User: The surface this nanobody covers is a patch of helices and loops, mixing hydrophobic and charged side chains, on a mixed lineage kinase domain-containing protein from Mycenaceae.

Target: MPSRMHRISSTRITSDALAATKLTLKAVQASTDAFPPLKSAVSAVIVVLEMSEKVKSNKKECKRIAERSDQLVRDILRQTKDFDVALPAEVEESVDQIEKLFEEIKEFFKGLKEENFWKRLARQDRNKSQVEEYRRLLDEAMWHFDHNLDLSIHRLHVESAAADQKRHAAVLAVSRMSESERVLLTQIRADVHMGKQHWGGFFFF

Starting binder: QVQLVESGGALVQPGGSLRLSCAASGFTTNDYIVRWYRQAPGKEREWVAGMNMLSGKISYEDSVKGRFTISRDDARNTVYLQMNSLKPEDTAVYYCNVRGKGKYWGQGTQVTVSS

Computed backbone of the complex, before any changes:
């Protein structure tokens, strides 16, 4: 299943858009409240974006994977923005895998930038294959992230609904309450329910 | 090299108290989260409490709110979990976890609540 964030255009980022993109990522990097593994991932993507402008071999492929990495880290940030101390275990593992891939891409680009002319010529096919491997690994890791997040959101909604059903059953079991008391409990229950509709569960650990 | 050492696990009676310690060394920044997890026999490991060391934000799992308190001593690079009003269902191996760029686990410390 492709990421539901893939509806965002994949058109090439212009020079001005790239500068704006890096600025917004740097704001996340400086945040005190952002989840630390995501800040580490953002730091790696900033370097990947910067170095993709500077590689002399496989430039088109490197720019595409840098733009892909930027798109993916932004999708993850948007989908996890309300977490601060813990993610669901499977989601956190997916984030770990993606962070590791961004670090590997960063180190790969460092290697490409340092290659002399003769190494670039001799390694061109190998380097192209490696870039394509990273693209495939990123797509696979993102598919796992999306899948695990969807399952975690669904489980939280099911648990929240079960808790609400249990609360409603308890209210109904009190068969001798006055009409005034029942109205008050209904208002309290409605207030709690309205609080849960703000994309429910992400604020509860 | 990051190292985590947990201590403070013991056998206590219901209603008793314990303080767990997680001493951490080898960190170069405070941009990380210290978390406590526990694993009861035959159950999966579950999150208990956490503190973001940069922002100071603290969160607790619902079943321990009001009974457990997480705190820190920066001079000793140690995070504490004060556990009050202990119940038999709190019996578990408690693990310190540090989550920043990397992820690190301690060896665990046994807490047993039994009469």
């Amino acid at each position: 299943m492709p990421s539901r964030m893939h509806r965002i255009s994949s058109t090439r980022i212009t020079s001005d858009a790239l500068a704006a993109t890096k600025l917004t990522l740097k704001a996340v990097q400086a945040s005190t409240d952002a989840f630390p593994p995501l800040k580490s991932a953002v730091s790696a993507v900033i370097v990947v974006l910067e170095m993709s402008e500077k590689v002399k071999s496989n430039k088109k492929e490197c720019k595409r994977i840098a733009e892909r990495s930027d798109q993916l880290v932004r999708d993850i940030l948007r989908q996890t923005k309300d977490f601060d101390v813990a993610l669901p275990a499977e989601v956190e593992e997916s984030v770990d895998q993606i962070e590791k891939l961004f670090e590997e891409i960063k180190e790969f680009f460092k290697g490409l930038k340092e290659e002399n002319f003769w190494k670039r010529l001799a390694r061109q096919d190998r380097n192209k294959s490696q870039v394509e491997e990273y693209r495939r690994l990123l797509d696979e890791a993102m598919w796992h992230f999306d899948h695990n997040l969807d399952l975690s959101i669904h489980r939280l909604h099911v648990e929240s609904a079960a808790a609400d059903q249990k609360r409603h059953a308890a209210v109904l079991a009190v068969s001798r309450m006055s009409e005034s008391e029942r109205v008050l409990l209904t208002q309290i229950r409605a207030d709690v329910h309205m609080g849960k509709q703000h994309w429910g569960g992400f604020f509860f650990f | 090299q990051v190292q985590l050492v947990e201590s403070g696990g013991a056998l206590v009676q219901p209603g008793g108290s314990l303080r767990l310690s997680c001493a951490a060394s080898g960190f170069t920044t405070n941009d990380y989260i210290v978390r406590w997890y526990r694993q009861a026999p035959g159950k999966e490991r579950e999150w208990v409490a956490g503190m973001n060391m940069l922002s100071g934000k603290i969160s607790y799992e619902d079943s321990v709110k009001g009974r457990f308190t997480i705190s820190r001593d920066d001079a000793r690079n140690t995070v504490y979990l004060q556990m009050n009003s202990l119940k038999p269902e709190d019996t578990a191996v408690y693990y310190c976890n540090v989550r920043g760029k990397g992820k690190y686990w301690g060896q665990g410390t046994q807490v047993t609540v039994s009469s």

How do they meet?

Expert: All structures and binding effects here are computed, with no binder made or tested. Numbering runs sequentially along each chain. The binder's CDR1 lies against target F35, P36 and K39, CDR2 against T32 and D84, and CDR3 against P37, E92, D96 and E103. Each mutant is compared with the reference, the best design so far.

User: Which direction does binding move with I33V+L54A+R99W?

Expert: Sharply upward, by prediction, so this becomes the reference. In CDR3, R99 trades its salt bridges with target E92 and D96 for a tryptophan that packs against both, plus F35, P37, L87 and V95. V33 in CDR1 keeps target F35 and P36 but loses V85, while A54 in CDR2 only grazes T32. Burying an aromatic ring plausibly drives the gain, though no replacement is isolated.

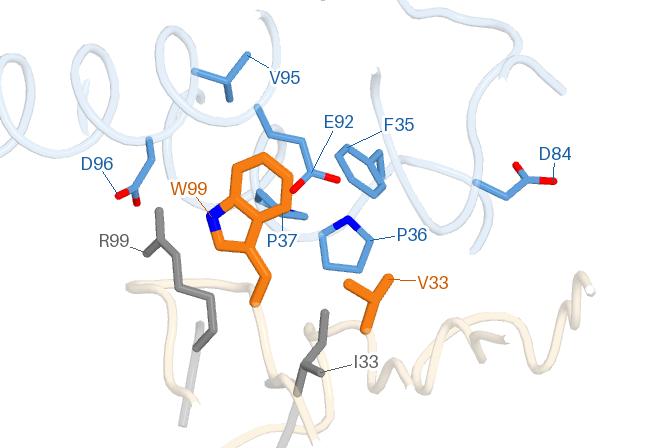
R99W and I33V near target F35, P37 and V95, with old side chains gray, new ones orange and target residues blue. Here and below, any dashes link polar atoms that lie close in one sampled model; the discussion ignores those that don't recur across predictions.

User: Does N52D compromise recognition of the target?

Expert: Yes, predicted recognition suffers. This CDR2 residue still touches target P36 but loses its hydrogen bond to the A34 backbone, probably because aspartate lacks asparagine's amide donor. The backbone hydrogen bond between binder S55 and target T32 also goes.

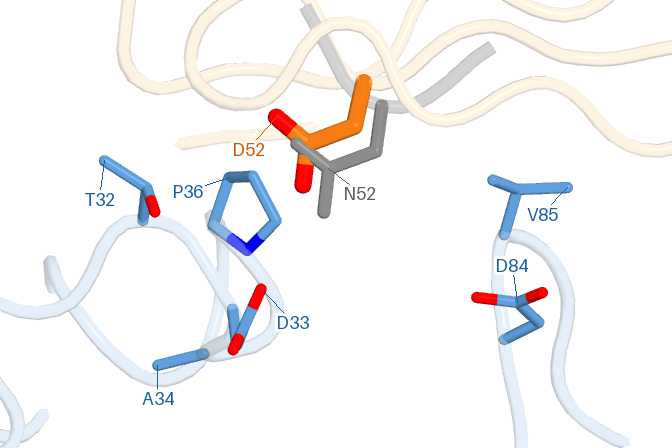
N52D beside target D33, A34 and P36.

User: Does K103R make this a weaker binder?

Expert: No, computed binding is about the same, and the reference stands. Arginine at this CDR3 position keeps lysine's salt bridge to target E92 and adds packing on E92 and D96. Either positive side chain seems to suit these acids.

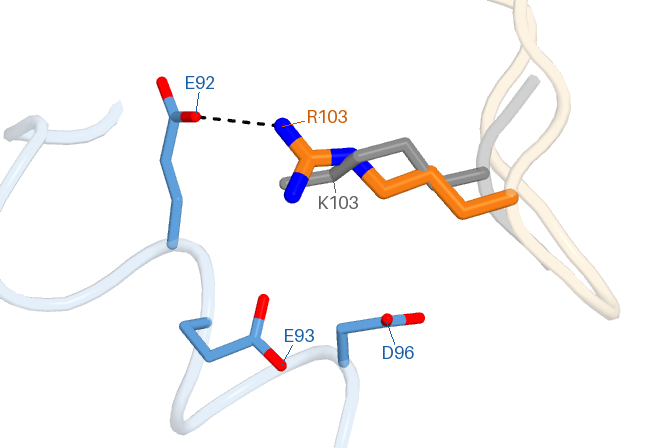
K103R beside target E92, E93 and D96.

User: Before I order V33T+W99S+K101D, does it hurt binding?

Expert: Yes, binding is expected to suffer. S99 touches only target P36 and P37, giving up most of tryptophan's reach. T33 loses F35 while picking up V85, and D101 in CDR3 makes no lasting contact. The binder shifts, and its R35 loses the salt bridge to target E92. Lost hydrophobic packing is a likely cause, but the replacements can't be separated.

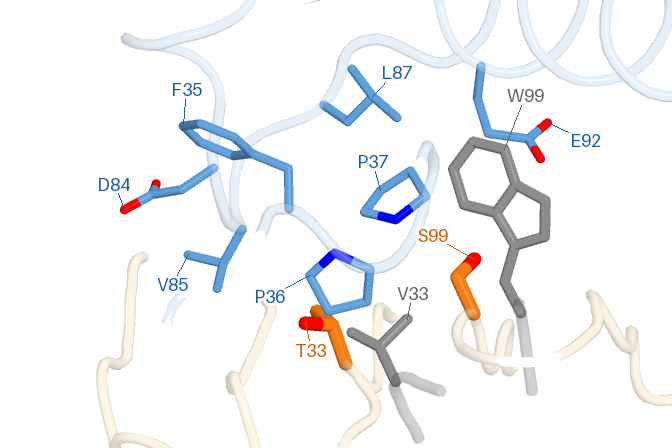
W99S and V33T near target F35, P36, P37 and L87.

User: Is R35K+S55N+G100P predicted to bind more strongly?

Expert: No, it appears far weaker. K35 in CDR1 keeps the salt bridge to target E92 but loses arginine's hydrogen bond to the V85 backbone. N55 in CDR2 loses serine's backbone bond to T32, and P100 in CDR3 presses on P37, which glycine only brushes. The binder repositions. A shorter anchor or a stiffer loop could be responsible.

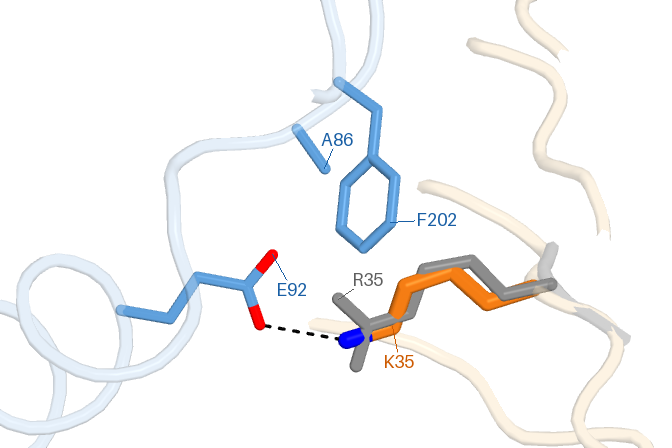
R35K near target A86 and E92, with the old binder laid onto the new pose.

User: Would you keep M53I or drop it?

Expert: Either way; predicted binding hardly shifts, so the reference stays. Neither side chain at this CDR2 position holds a contact with the target. Binder S55 loses its backbone bond to target T32, apparently at little cost.

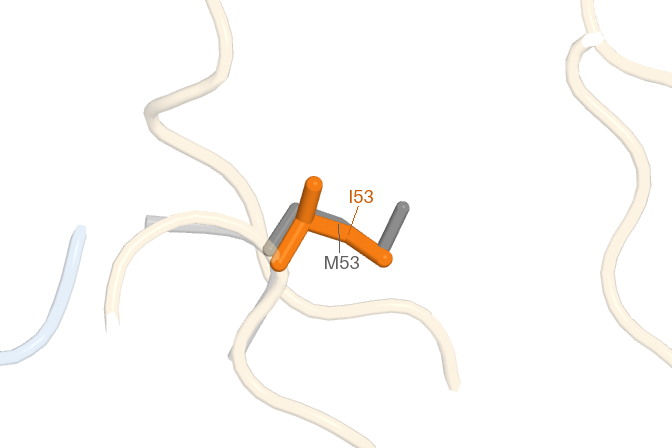
M53I, with no target residue close enough to draw.

User: Which way does binding go with N52D+A54G+S59R?

Expert: Downward, in the prediction. R59 in CDR2 gains a salt bridge to target D84 and packs on V85, but binder R35 and framework W47 lose their hold on V85. G54 gives up alanine's faint contacts, and D52 again lacks the bond to target A34. N52D is unfavorable alone, so this says little about the other two.

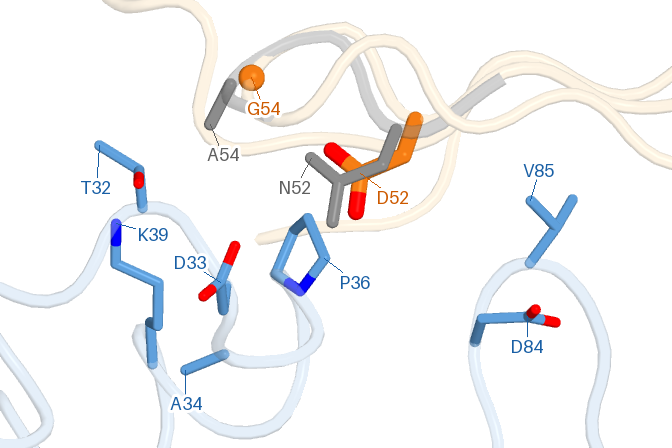
N52D and A54G near target T32, A34, P36 and K39.

User: Does M53I+S55N+K103R compromise recognition?

Expert: No, modelled recognition improves, and all three carry into the new reference. In a shifted pose, N55 packs on target T32 and hydrogen-bonds to its backbone, replacing serine's backbone-to-backbone bond. R103 bridges E93 as well as E92, while I53 remains out of contact. M53I and K103R are each neutral alone, which points to N55 or the combination. S55N also appears in a much weaker mutant, so context probably matters.

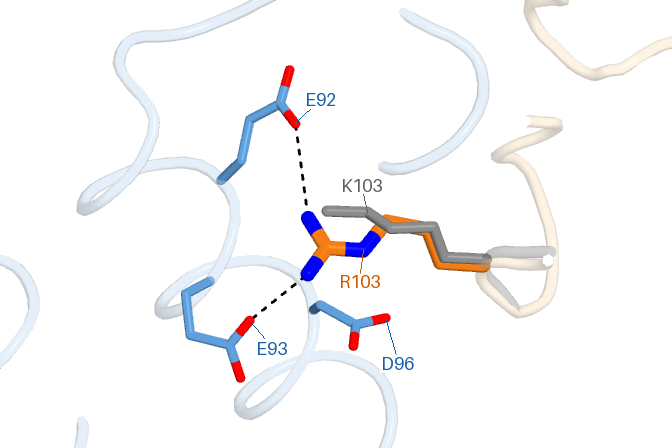
K103R near target E92, E93 and D96.

User: Does Y32R weaken the binder?

Expert: No, predicted binding is essentially unchanged, and the reference keeps tyrosine. Both side chains at this CDR1 position merely skim target P36, so there seems little to gain or lose.

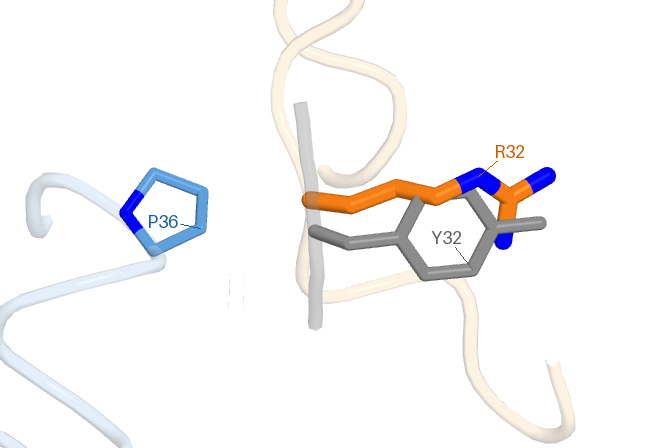
Y32R beside target P36.

User: Before N55L goes on the order sheet, does it hurt binding?

Expert: Yes, badly, according to the prediction. Leucine packs on target T32 and D33, but its side chain cannot hydrogen-bond to the T32 backbone. Binder D31 also loses its salt bridge to target K39, and N52 its packing on P36. This loop edge seems to favor a small polar partner.

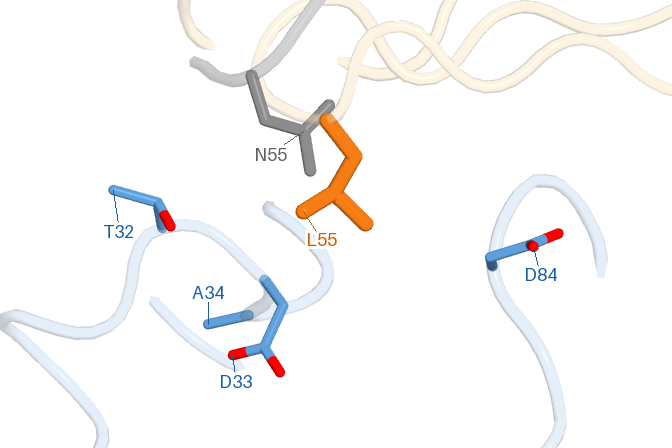
N55L beside target T32, D33 and A34.

User: Is V33F predicted to bind more strongly?

Expert: Yes, it appears stronger and becomes the reference. Valine reaches target F35 and P36, whereas phenylalanine also covers P37 and V85, likely filling this hydrophobic patch more completely. Binder W99 gains a hydrogen bond to target D96, and K101 packs on S40 and E103, although N52 no longer packs on P36.

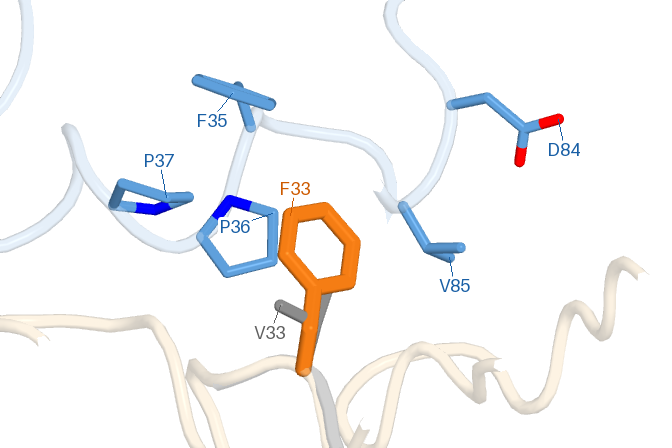
V33F among target F35, P36, P37 and V85, with the old binder laid onto the new pose.

User: Would you keep or drop F33V+N55R+R103Y?

Expert: Drop it; predicted binding falls steeply. This mutant has no reliable modelled placement, so its contacts can't explain the result. It removes the ring against target F35, the asparagine bonded to T32 and the charge facing E92, E93 and D96. Valine works at binder position 33 in earlier references, so it is unlikely to be the whole cause.

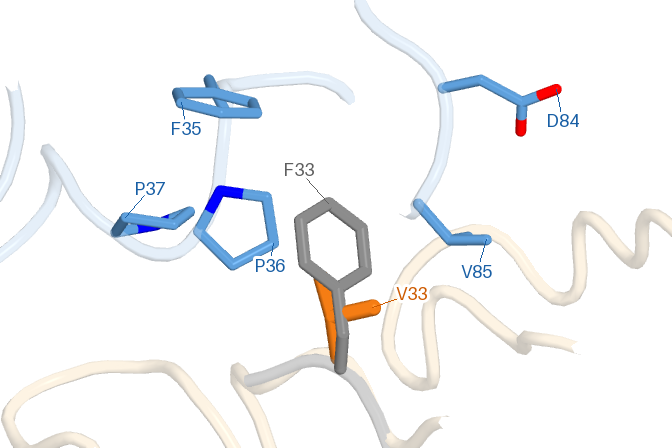
F33V near target F35, P36, P37 and V85, with the mutant laid onto the earlier design's pose.

User: With F33 next door, which direction does Y32R move binding?

Expert: Nowhere; the prediction stays roughly flat, and tyrosine remains. Arginine, like tyrosine, still only grazes target P36, which suggests this position lies at the interface's margin.

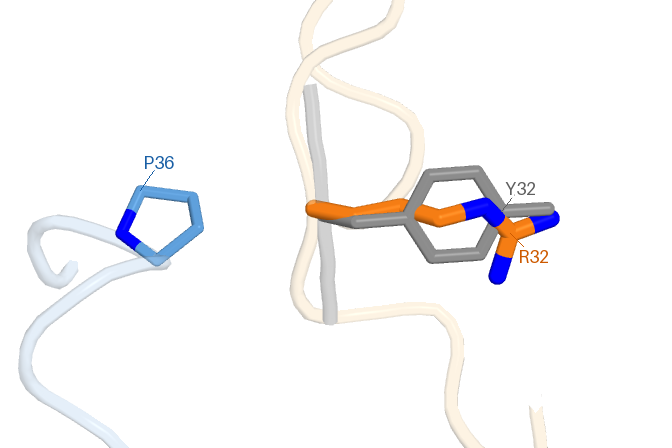
Y32R near target P36, with the old binder laid onto the new pose.

User: Does F33N compromise recognition?

Expert: Yes, computed recognition is severely compromised. Asparagine retains target P36 but loses F35, P37 and V85. The binder shifts, losing hydrogen bonds from its S59 to target D84 and its W99 to D96. A small polar amide appears poorly matched to this hydrophobic patch.

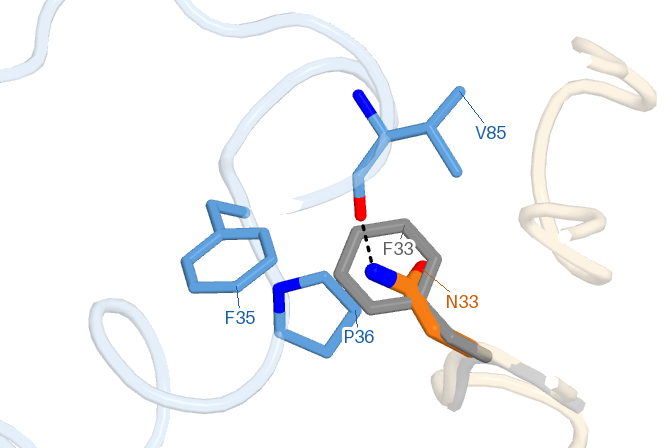
F33N near target F35, P36 and V85, with the old binder laid onto the new pose.

User: Does D31E+G100M+R103K make it a weaker binder?

Expert: Yes, far weaker by prediction. E31 in CDR1 keeps the salt bridge to target K39 but loses aspartate's packing there. K103 bridges E92 and D96 but not E93, and M100 only brushes P36 and P37. These modest changes don't explain so large a drop. Both mutants that replace G100 fare badly, hinting that the loop needs glycine's flexibility, though neither isolates it.

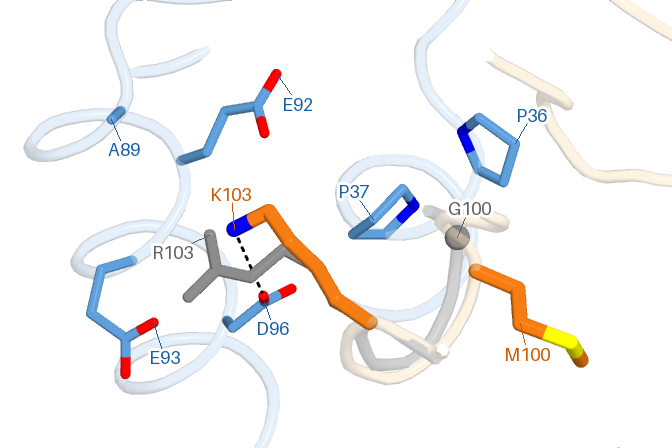
R103K and G100M near target P36, P37, E92, E93 and D96.

User: Which design comes out best, and what does this target want?

Expert: The reference established by V33F, predicted to bind far better than the start. It carries I33F+M53I+L54A+S55N+R99W+K103R.

Final binder: QVQLVESGGALVQPGGSLRLSCAASGFTTNDYFVRWYRQAPGKEREWVAGMNIANGKISYEDSVKGRFTISRDDARNTVYLQMNSLKPEDTAVYYCNVWGKGRYWGQGTQVTVSS

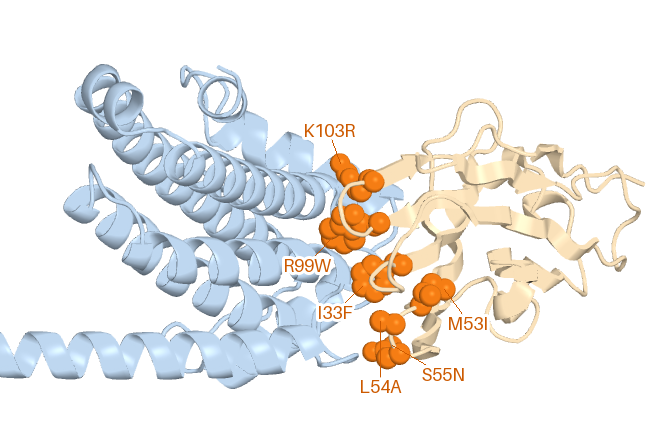
The final complex, with the target pale blue, the binder pale orange and side chains that differ from the start as orange spheres.

The predictions favor an aromatic core, with binder F33 and W99 covering target F35, P36, P37, V85, L87 and V95, and W47 beside them on V85 and A86. Around it they favor complementary charges: binder R35 and R103 at the E92, E93 and D96 cluster, K101 at E103, and D31 at K39. In CDR2 they favor neutral hydrogen bonders, N52 and N55, along the target's T32 to A34 backbone.

Binder positions 32 and 53 tolerate the replacements tried. The predictions argue against asparagine at 33, aspartate at 52 and leucine at 55. Less certainly, since the evidence comes from combined replacements, they discourage shrinking W99 or replacing R35 or G100.